# Tuning a minibinder against a DjlA-like domain

A phenylalanine, set among alanines and leucines, marks a hydrophobic patch on the target, a co-chaperone DjlA N-terminal domain-containing protein from Planctomycetia. The starting design was a 66-residue, three-helix minibinder.

Target: MKPLDHLKNLVVMAAADGSLDEQEISLMMDRCYQLGLSEEDLEKAISFASSSDARLILPVDRTEQNQMLADLIRMMAADGKLLEVEKRLFALAAAKMGIDKIELDALIDQLVGKYP

Starting binder: MPEKYKGLSPEERAIAERLDEIAEETGGKVFKKIREQPKAKYDENPEAKEKAKRLRKKWESGELKQ

In silico complex, binder last:
């Protein structure tokens, strides 16, 4: 999966309710640094998320799928609300990639640091 | 939950409802914990914080939406 596509997914999730807060932008910037992407790349991802073509770009590799779903959960959690539009987007992506309730539970356990 | 996730397939709905169950069962603590995990890089990097503020302003002005 292209690093820019991962970043686009994060912005699509964060912008799903029509706004971006500083906590969501900070998370995007952290991933941008970790992916070796530029500030220009982040601006491209934001423009994509604002376009009529905005959608989640699903990876085919299970490791990349888990990494993306983990970051989507972190983005949903970033504003302290789990909005219905965000949960819908997450559920559509997870189901299409074959993630079920058991795998979701395991992913959340990993995210809260139960298995460092 | 009669109409909350109308339009989702059974598989999709199960996932969305599981997120709701986890939030309710923990009083939101699980997602608060996830939110609070490793943000130290950005809390300690004033240049990154200033860049985030500039990007937010561009978003609010509509500069990046077109």
């Amino acid at each position: 999966m292209k690093p820019l596509d991962h970043l686009k997914n994060l912005v699509v999730m964060a912008a799903a309710d029509g706004s971006l807060d500083e906590q969501e932008i900070s998370l995007m910037m952290d991933r941008c640094y970790q992916l070796g992407l530029s500030e220009e790349d982040l601006e491209k991802a934001i423009s994509f998320a604002s376009s009529s073509d905005a959608r989640l770009i699903l990876p085919v590799d299970r490791t990349e799928q888990n990494q993306m779903l983990a970051d989507l959960i972190r983005m949903m959690a970033a504003d302290g609300k789990l909005l219905e539009v965000e949960k819908r987007l997450f559920a559509l992506a997870a189901a299409k990639m074959g993630i079920d309730k058991i795998e979701l539970d395991a992913l959340i356990d990993q995210l809260v640091g139960k298995y460092p | 939950m009669p109409e909350k996730y109308k339009g989702l397939s059974p598989e999709e709905r199960a996932i969305a409802e599981r997120l709701d169950e986890i939030a309710e069962e923990t009083g939101g603590k699980v997602f608060k914990k996830i939110r609070e995990q490793p943000k130290a890089k950005y809390d300690e990097n004033p240049e990154a914080k200033e860049k985030a503020k500039r990007l937010r302003k561009k978003w609010e002005s509509g500069e990046l939406k077109q």

All structures and binding changes here were predicted by computation, and none was confirmed by measurement. Each mutant was built on the current lead, initially the starting design, and compared with it.

1. With E to A at position 11 and K to R at position 53, predicted engagement of the target was essentially unchanged. Position 11 only grazed target A95 with either side chain. R53 reached further than lysine and rested against target E22, without evident benefit.

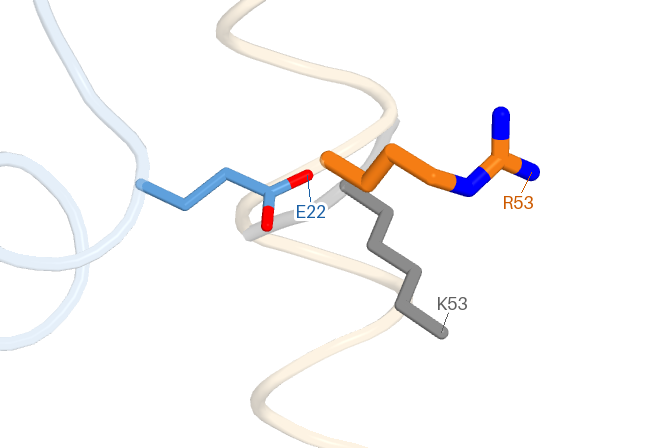
K to R at position 53 near target E22, with the old side chain gray, the new one orange and the target blue. Only one of the repeated predictions is pictured each time, with dashes for its possible hydrogen bonds; the text counts only contacts that most of the models share.

2. After A to H at position 48 and K to D at position 53, predicted affinity held. Histidine, like alanine, only brushed target M29, while D53 had no lasting contact. Neither helix 3 substitution altered much at the interface.

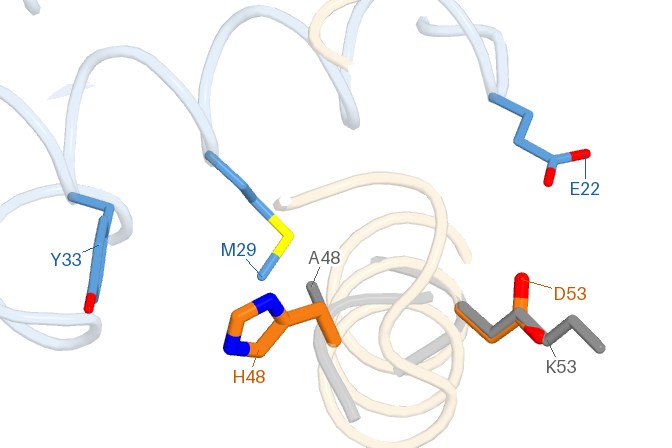
A to H at position 48 and K to D at position 53, with target E22, M29 and Y33.

3. When R to K at position 18 and W to I at position 59 were modeled, the complex was destabilized. K18 preserved the salt bridge to target D105. I59 still met target L20 and I46 but lost the tryptophan's reach to A15 and S19. Losing the broad ring was the likelier cause, though it was never tested alone.

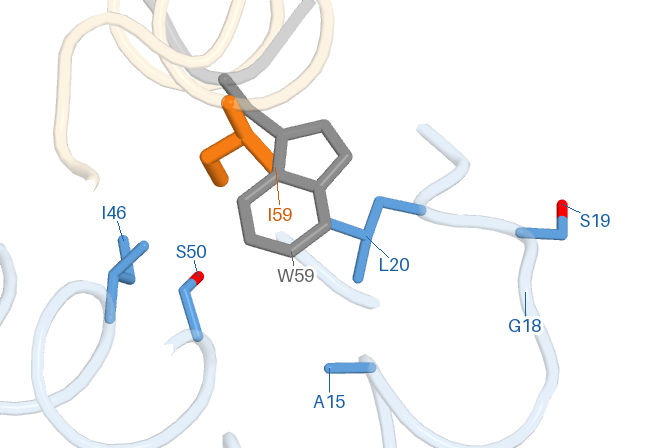
W to I at position 59, with target A15, S19, L20 and I46.

4. Carrying L to W at position 8 and I to D at position 22, the binder had a weaker predicted interaction than the current lead. W8 added target A91 to its contact with R88, but binder K6 lost its backbone hydrogen bond to R88. D22 put a charge near hydrophobic target I108, from which binder F31 withdrew. Either substitution could have been responsible.

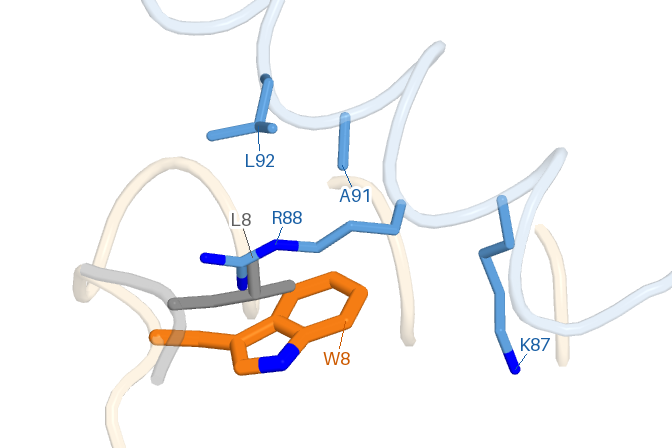
L to W at position 8, with target K87, R88, A91 and L92.

5. Computed engagement by the mutant with R to Q at position 56 stayed level. Glutamine kept the contacts with target E22 and I25 and added D21. Despite these acidic neighbors, the positive charge seemed dispensable.

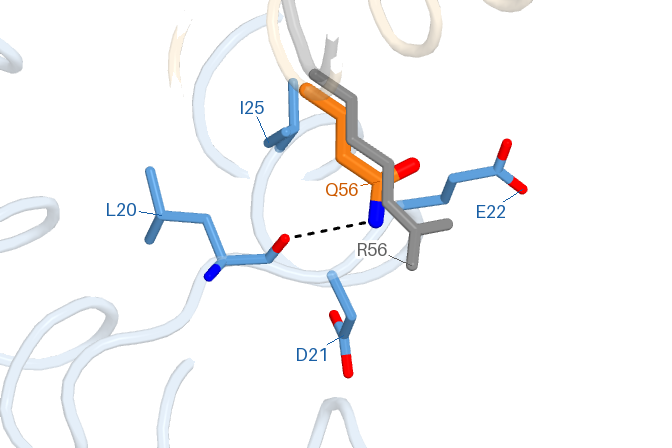
R to Q at position 56, with target D21, E22 and I25.

6. Following Y to L at position 5 and L to Y at position 64, expected affinity hardly moved. Position 5 remained marginal. Y64 kept leucine's packing against target E43 and I46 and hydrogen-bonded to E43. Losses elsewhere, including binder L19's contact with target K87, may have offset this.

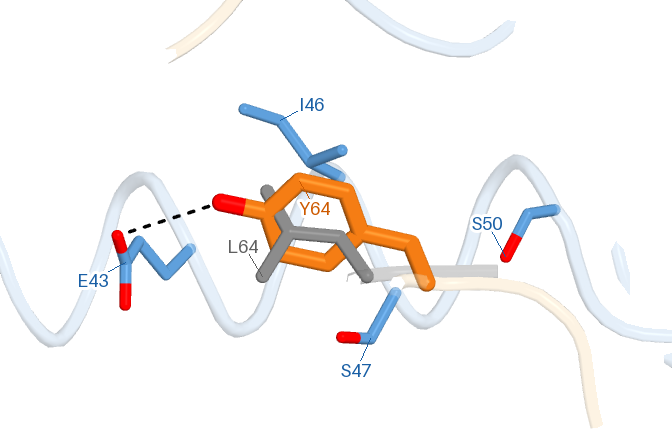
L to Y at position 64, with target E43, I46, S47 and S50.

7. When E to S at position 11 and Q to A at position 37 were modeled, the complex was unaffected. S11 barely reached target A95. A37 gave up glutamine's hydrogen bond to the backbone of target L111, suggesting that this bond contributed little.

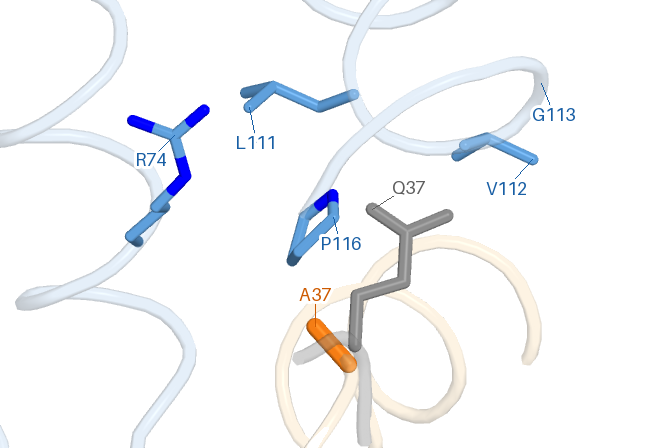
Q to A at position 37, with target R74, L111 and V112.

8. With Y to R at position 42, the predicted interaction matched that of the current lead. Tyrosine had lain against target M29, D30 and Y33. Arginine touched only D30 but formed a salt bridge with it, apparently an even trade.

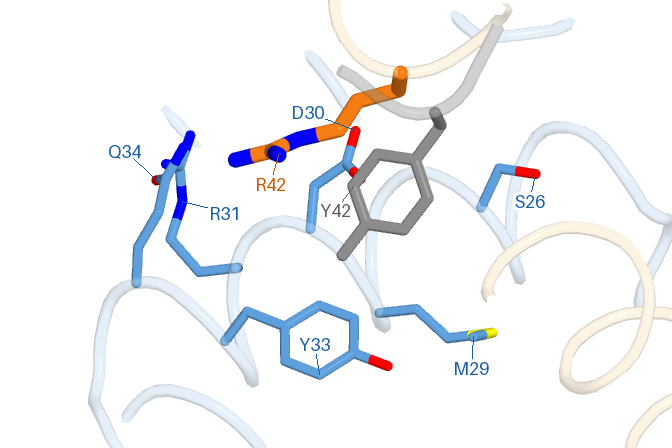
Y to R at position 42, with target M29, D30 and Y33.

9. For K to R at position 4 with A to T at position 52, modeled engagement stayed about the same. R4 left a positive charge beside target K87, as lysine had. T52 retained target I25 and also touched E22, a modest addition.

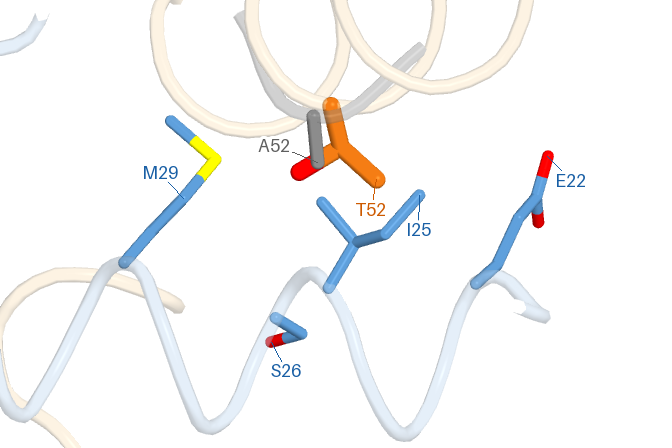
A to T at position 52, with target E22 and I25.

10. After E to P at position 12, predicted affinity was steady. Proline sat against target A91, L92 and A95, just as glutamate had. That nonpolar patch probably had little use for the charge, and proline is often tolerated near the start of a helix.

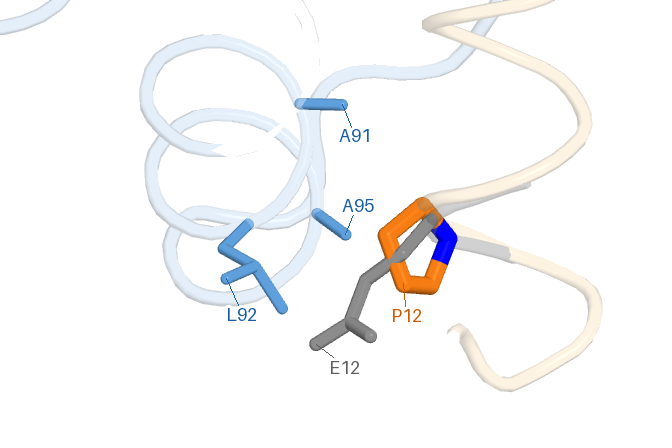
E to P at position 12, with target A91, L92 and A95.

11. When K to D at position 53 was modeled alone, the complex was about as stable as before. Lysine had barely touched target E22, and aspartate placed a like charge nearby. This position seemed too peripheral for charge to matter, and the starting design remained the current lead.

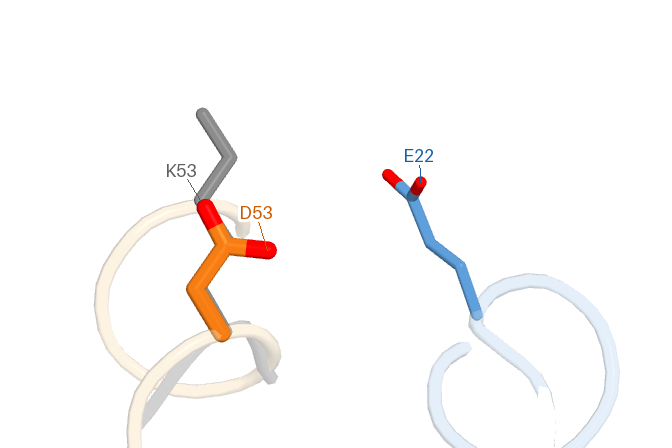
K to D at position 53, with target E22.

12. Carrying Q to E at position 37, the binder had a stronger predicted interaction and became the current lead. E37 lost the hydrogen bond to target L111 and made no steady contact, so its own contacts did not explain the gain. The surrounding loop appeared to shift: binder P38 met target L27, binder K41 formed a salt bridge with target D30, and binder Y42 left target M29, D30 and Y33.

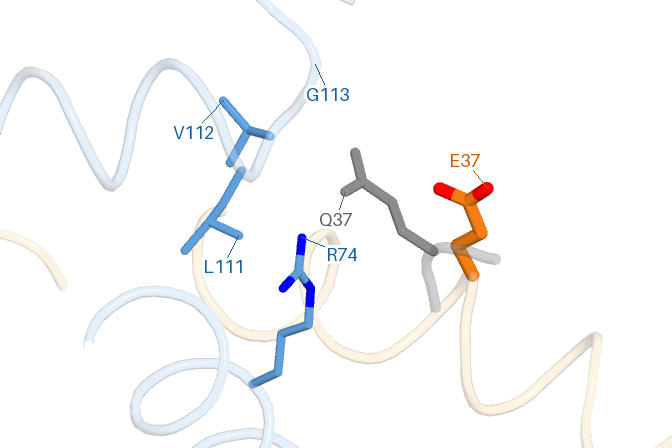
Q to E at position 37, with target R74, L111 and V112.

13. With F to Y at position 31 and L to V at position 64, predicted engagement waned. Y31 kept target L82 but exchanged I108 for A77 and G80, perhaps because its hydroxyl suited the hydrophobic patch poorly. The shorter V64 lost close packing with target E43 and I46 and a backbone hydrogen bond to S47. Their effects could not be separated.

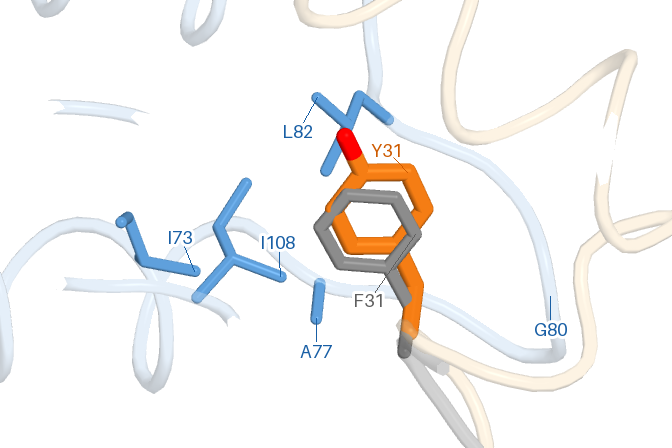
F to Y at position 31, with target A77, G80, L82 and I108.

14. As a result of Y to R at position 42, now on the E37 background, predicted affinity decreased. Here tyrosine had hydrogen-bonded to target E22 and rested on S26, whereas arginine found no steady partner. Binder K41 also lost its salt bridge to target D30. Unlike in mutant 8, arginine gained no salt bridge in compensation, plausibly because the loop sat differently.

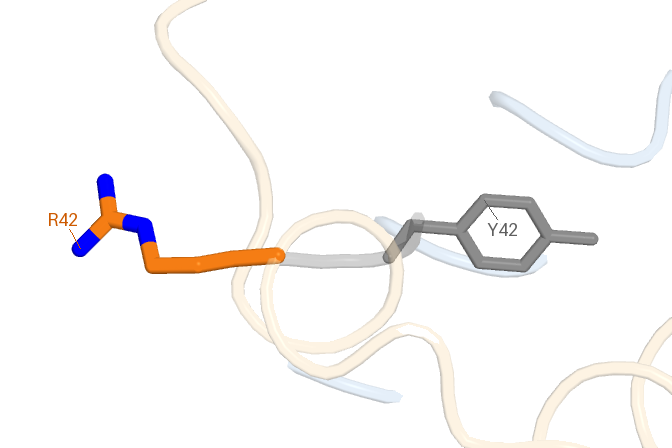
Y to R at position 42, with the old binder laid onto the new pose and no target residue close enough to draw.

15. When A to L at position 48 was modeled, the complex was stabilized, and this mutant became the current lead. Alanine had scarcely reached target M29. Leucine packed against both M29 and S26, and binder L55 also met M29. A flexible hydrophobic side chain probably suited the methionine better than tiny alanine or the more polar histidine of mutant 2.

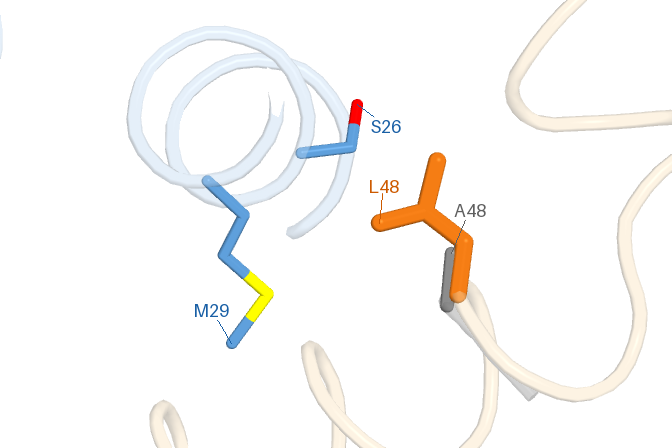
A to L at position 48, with target S26 and M29.

16. Carrying Y to E at position 42, the binder had a far weaker predicted interaction than the current lead. Glutamate hydrogen-bonded to target S26 but lost tyrosine's packing and hydrogen bond with E22, and binder L48 slipped off S26. Replacing a ring with a negative charge beside an acidic target helix probably compounded the loss.

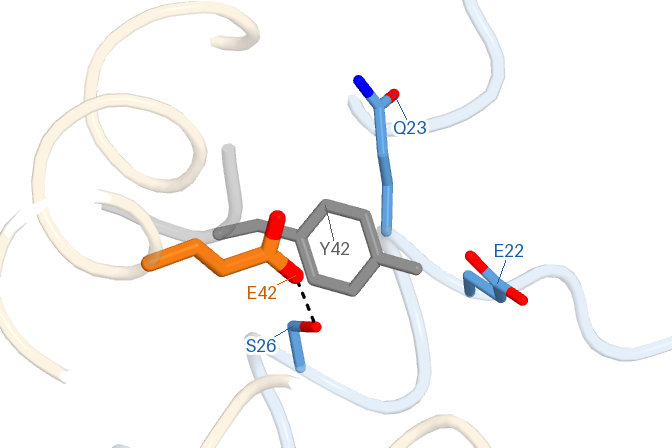
Y to E at position 42, with target E22, Q23 and S26.

17. With E to R at position 3 and K to L at position 41, predicted engagement intensified, giving a new current lead. Position 3 had no steady contact either way. L41 traded lysine's salt bridge with target D30 for a backbone hydrogen bond to it and packed against Y33 and Q34. Binder E37 now formed a salt bridge with target R74. The contacts pointed to leucine, although R3 might have helped at a distance, since the target is acidic overall.

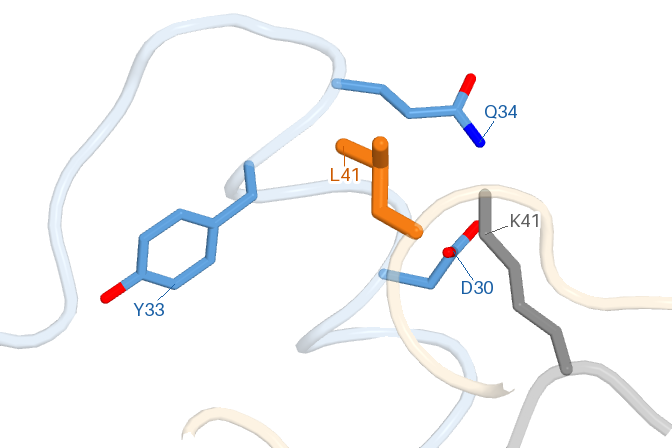
K to L at position 41, with target D30, Y33 and Q34 and the old binder laid onto the new pose.

That last mutant was the best design, with a confidently modeled interface and far better predicted binding than the start. It carried E to R at position 3, Q to E at position 37, K to L at position 41 and A to L at position 48.

Final binder: MPRKYKGLSPEERAIAERLDEIAEETGGKVFKKIREEPKALYDENPELKEKAKRLRKKWESGELKQ

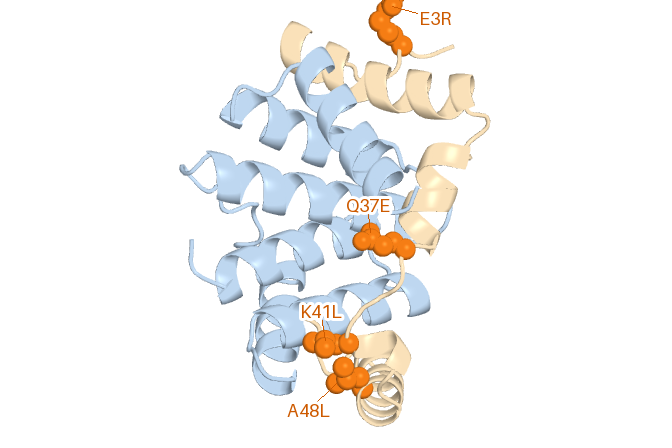
The final complex, with the target pale blue, the binder pale orange and the substituted side chains as orange spheres.

The predictions favored a binder that covered several hydrophobic patches. Binder I15 and L19 lay on target F90, F31 on L82 and I108, I34 on L111 and V112, and W59 on L20 and I46. Salt bridges flanked these contacts, joining binder R18, D20, E37 and K58 to target D105, K87, R74 and E43, respectively. Several of these positions were never varied, so their importance was inferred from structure alone.

The gains centered on the loop after helix 2 and nearby helix 3. There the models preferred glutamate at 37, tyrosine at 42, and leucine at 48 and probably 41, with the leucines covering target M29 and Y33. Positions 11, 12, 53 and 56 tolerated the changes tried. The clearest thing to avoid was a charge at 42 once E37 was present, especially a negative one. On evidence from paired substitutions only, the predictions also argued against smaller side chains at 59 or 64, a hydroxyl at 31, and tryptophan at 8 together with aspartate at 22.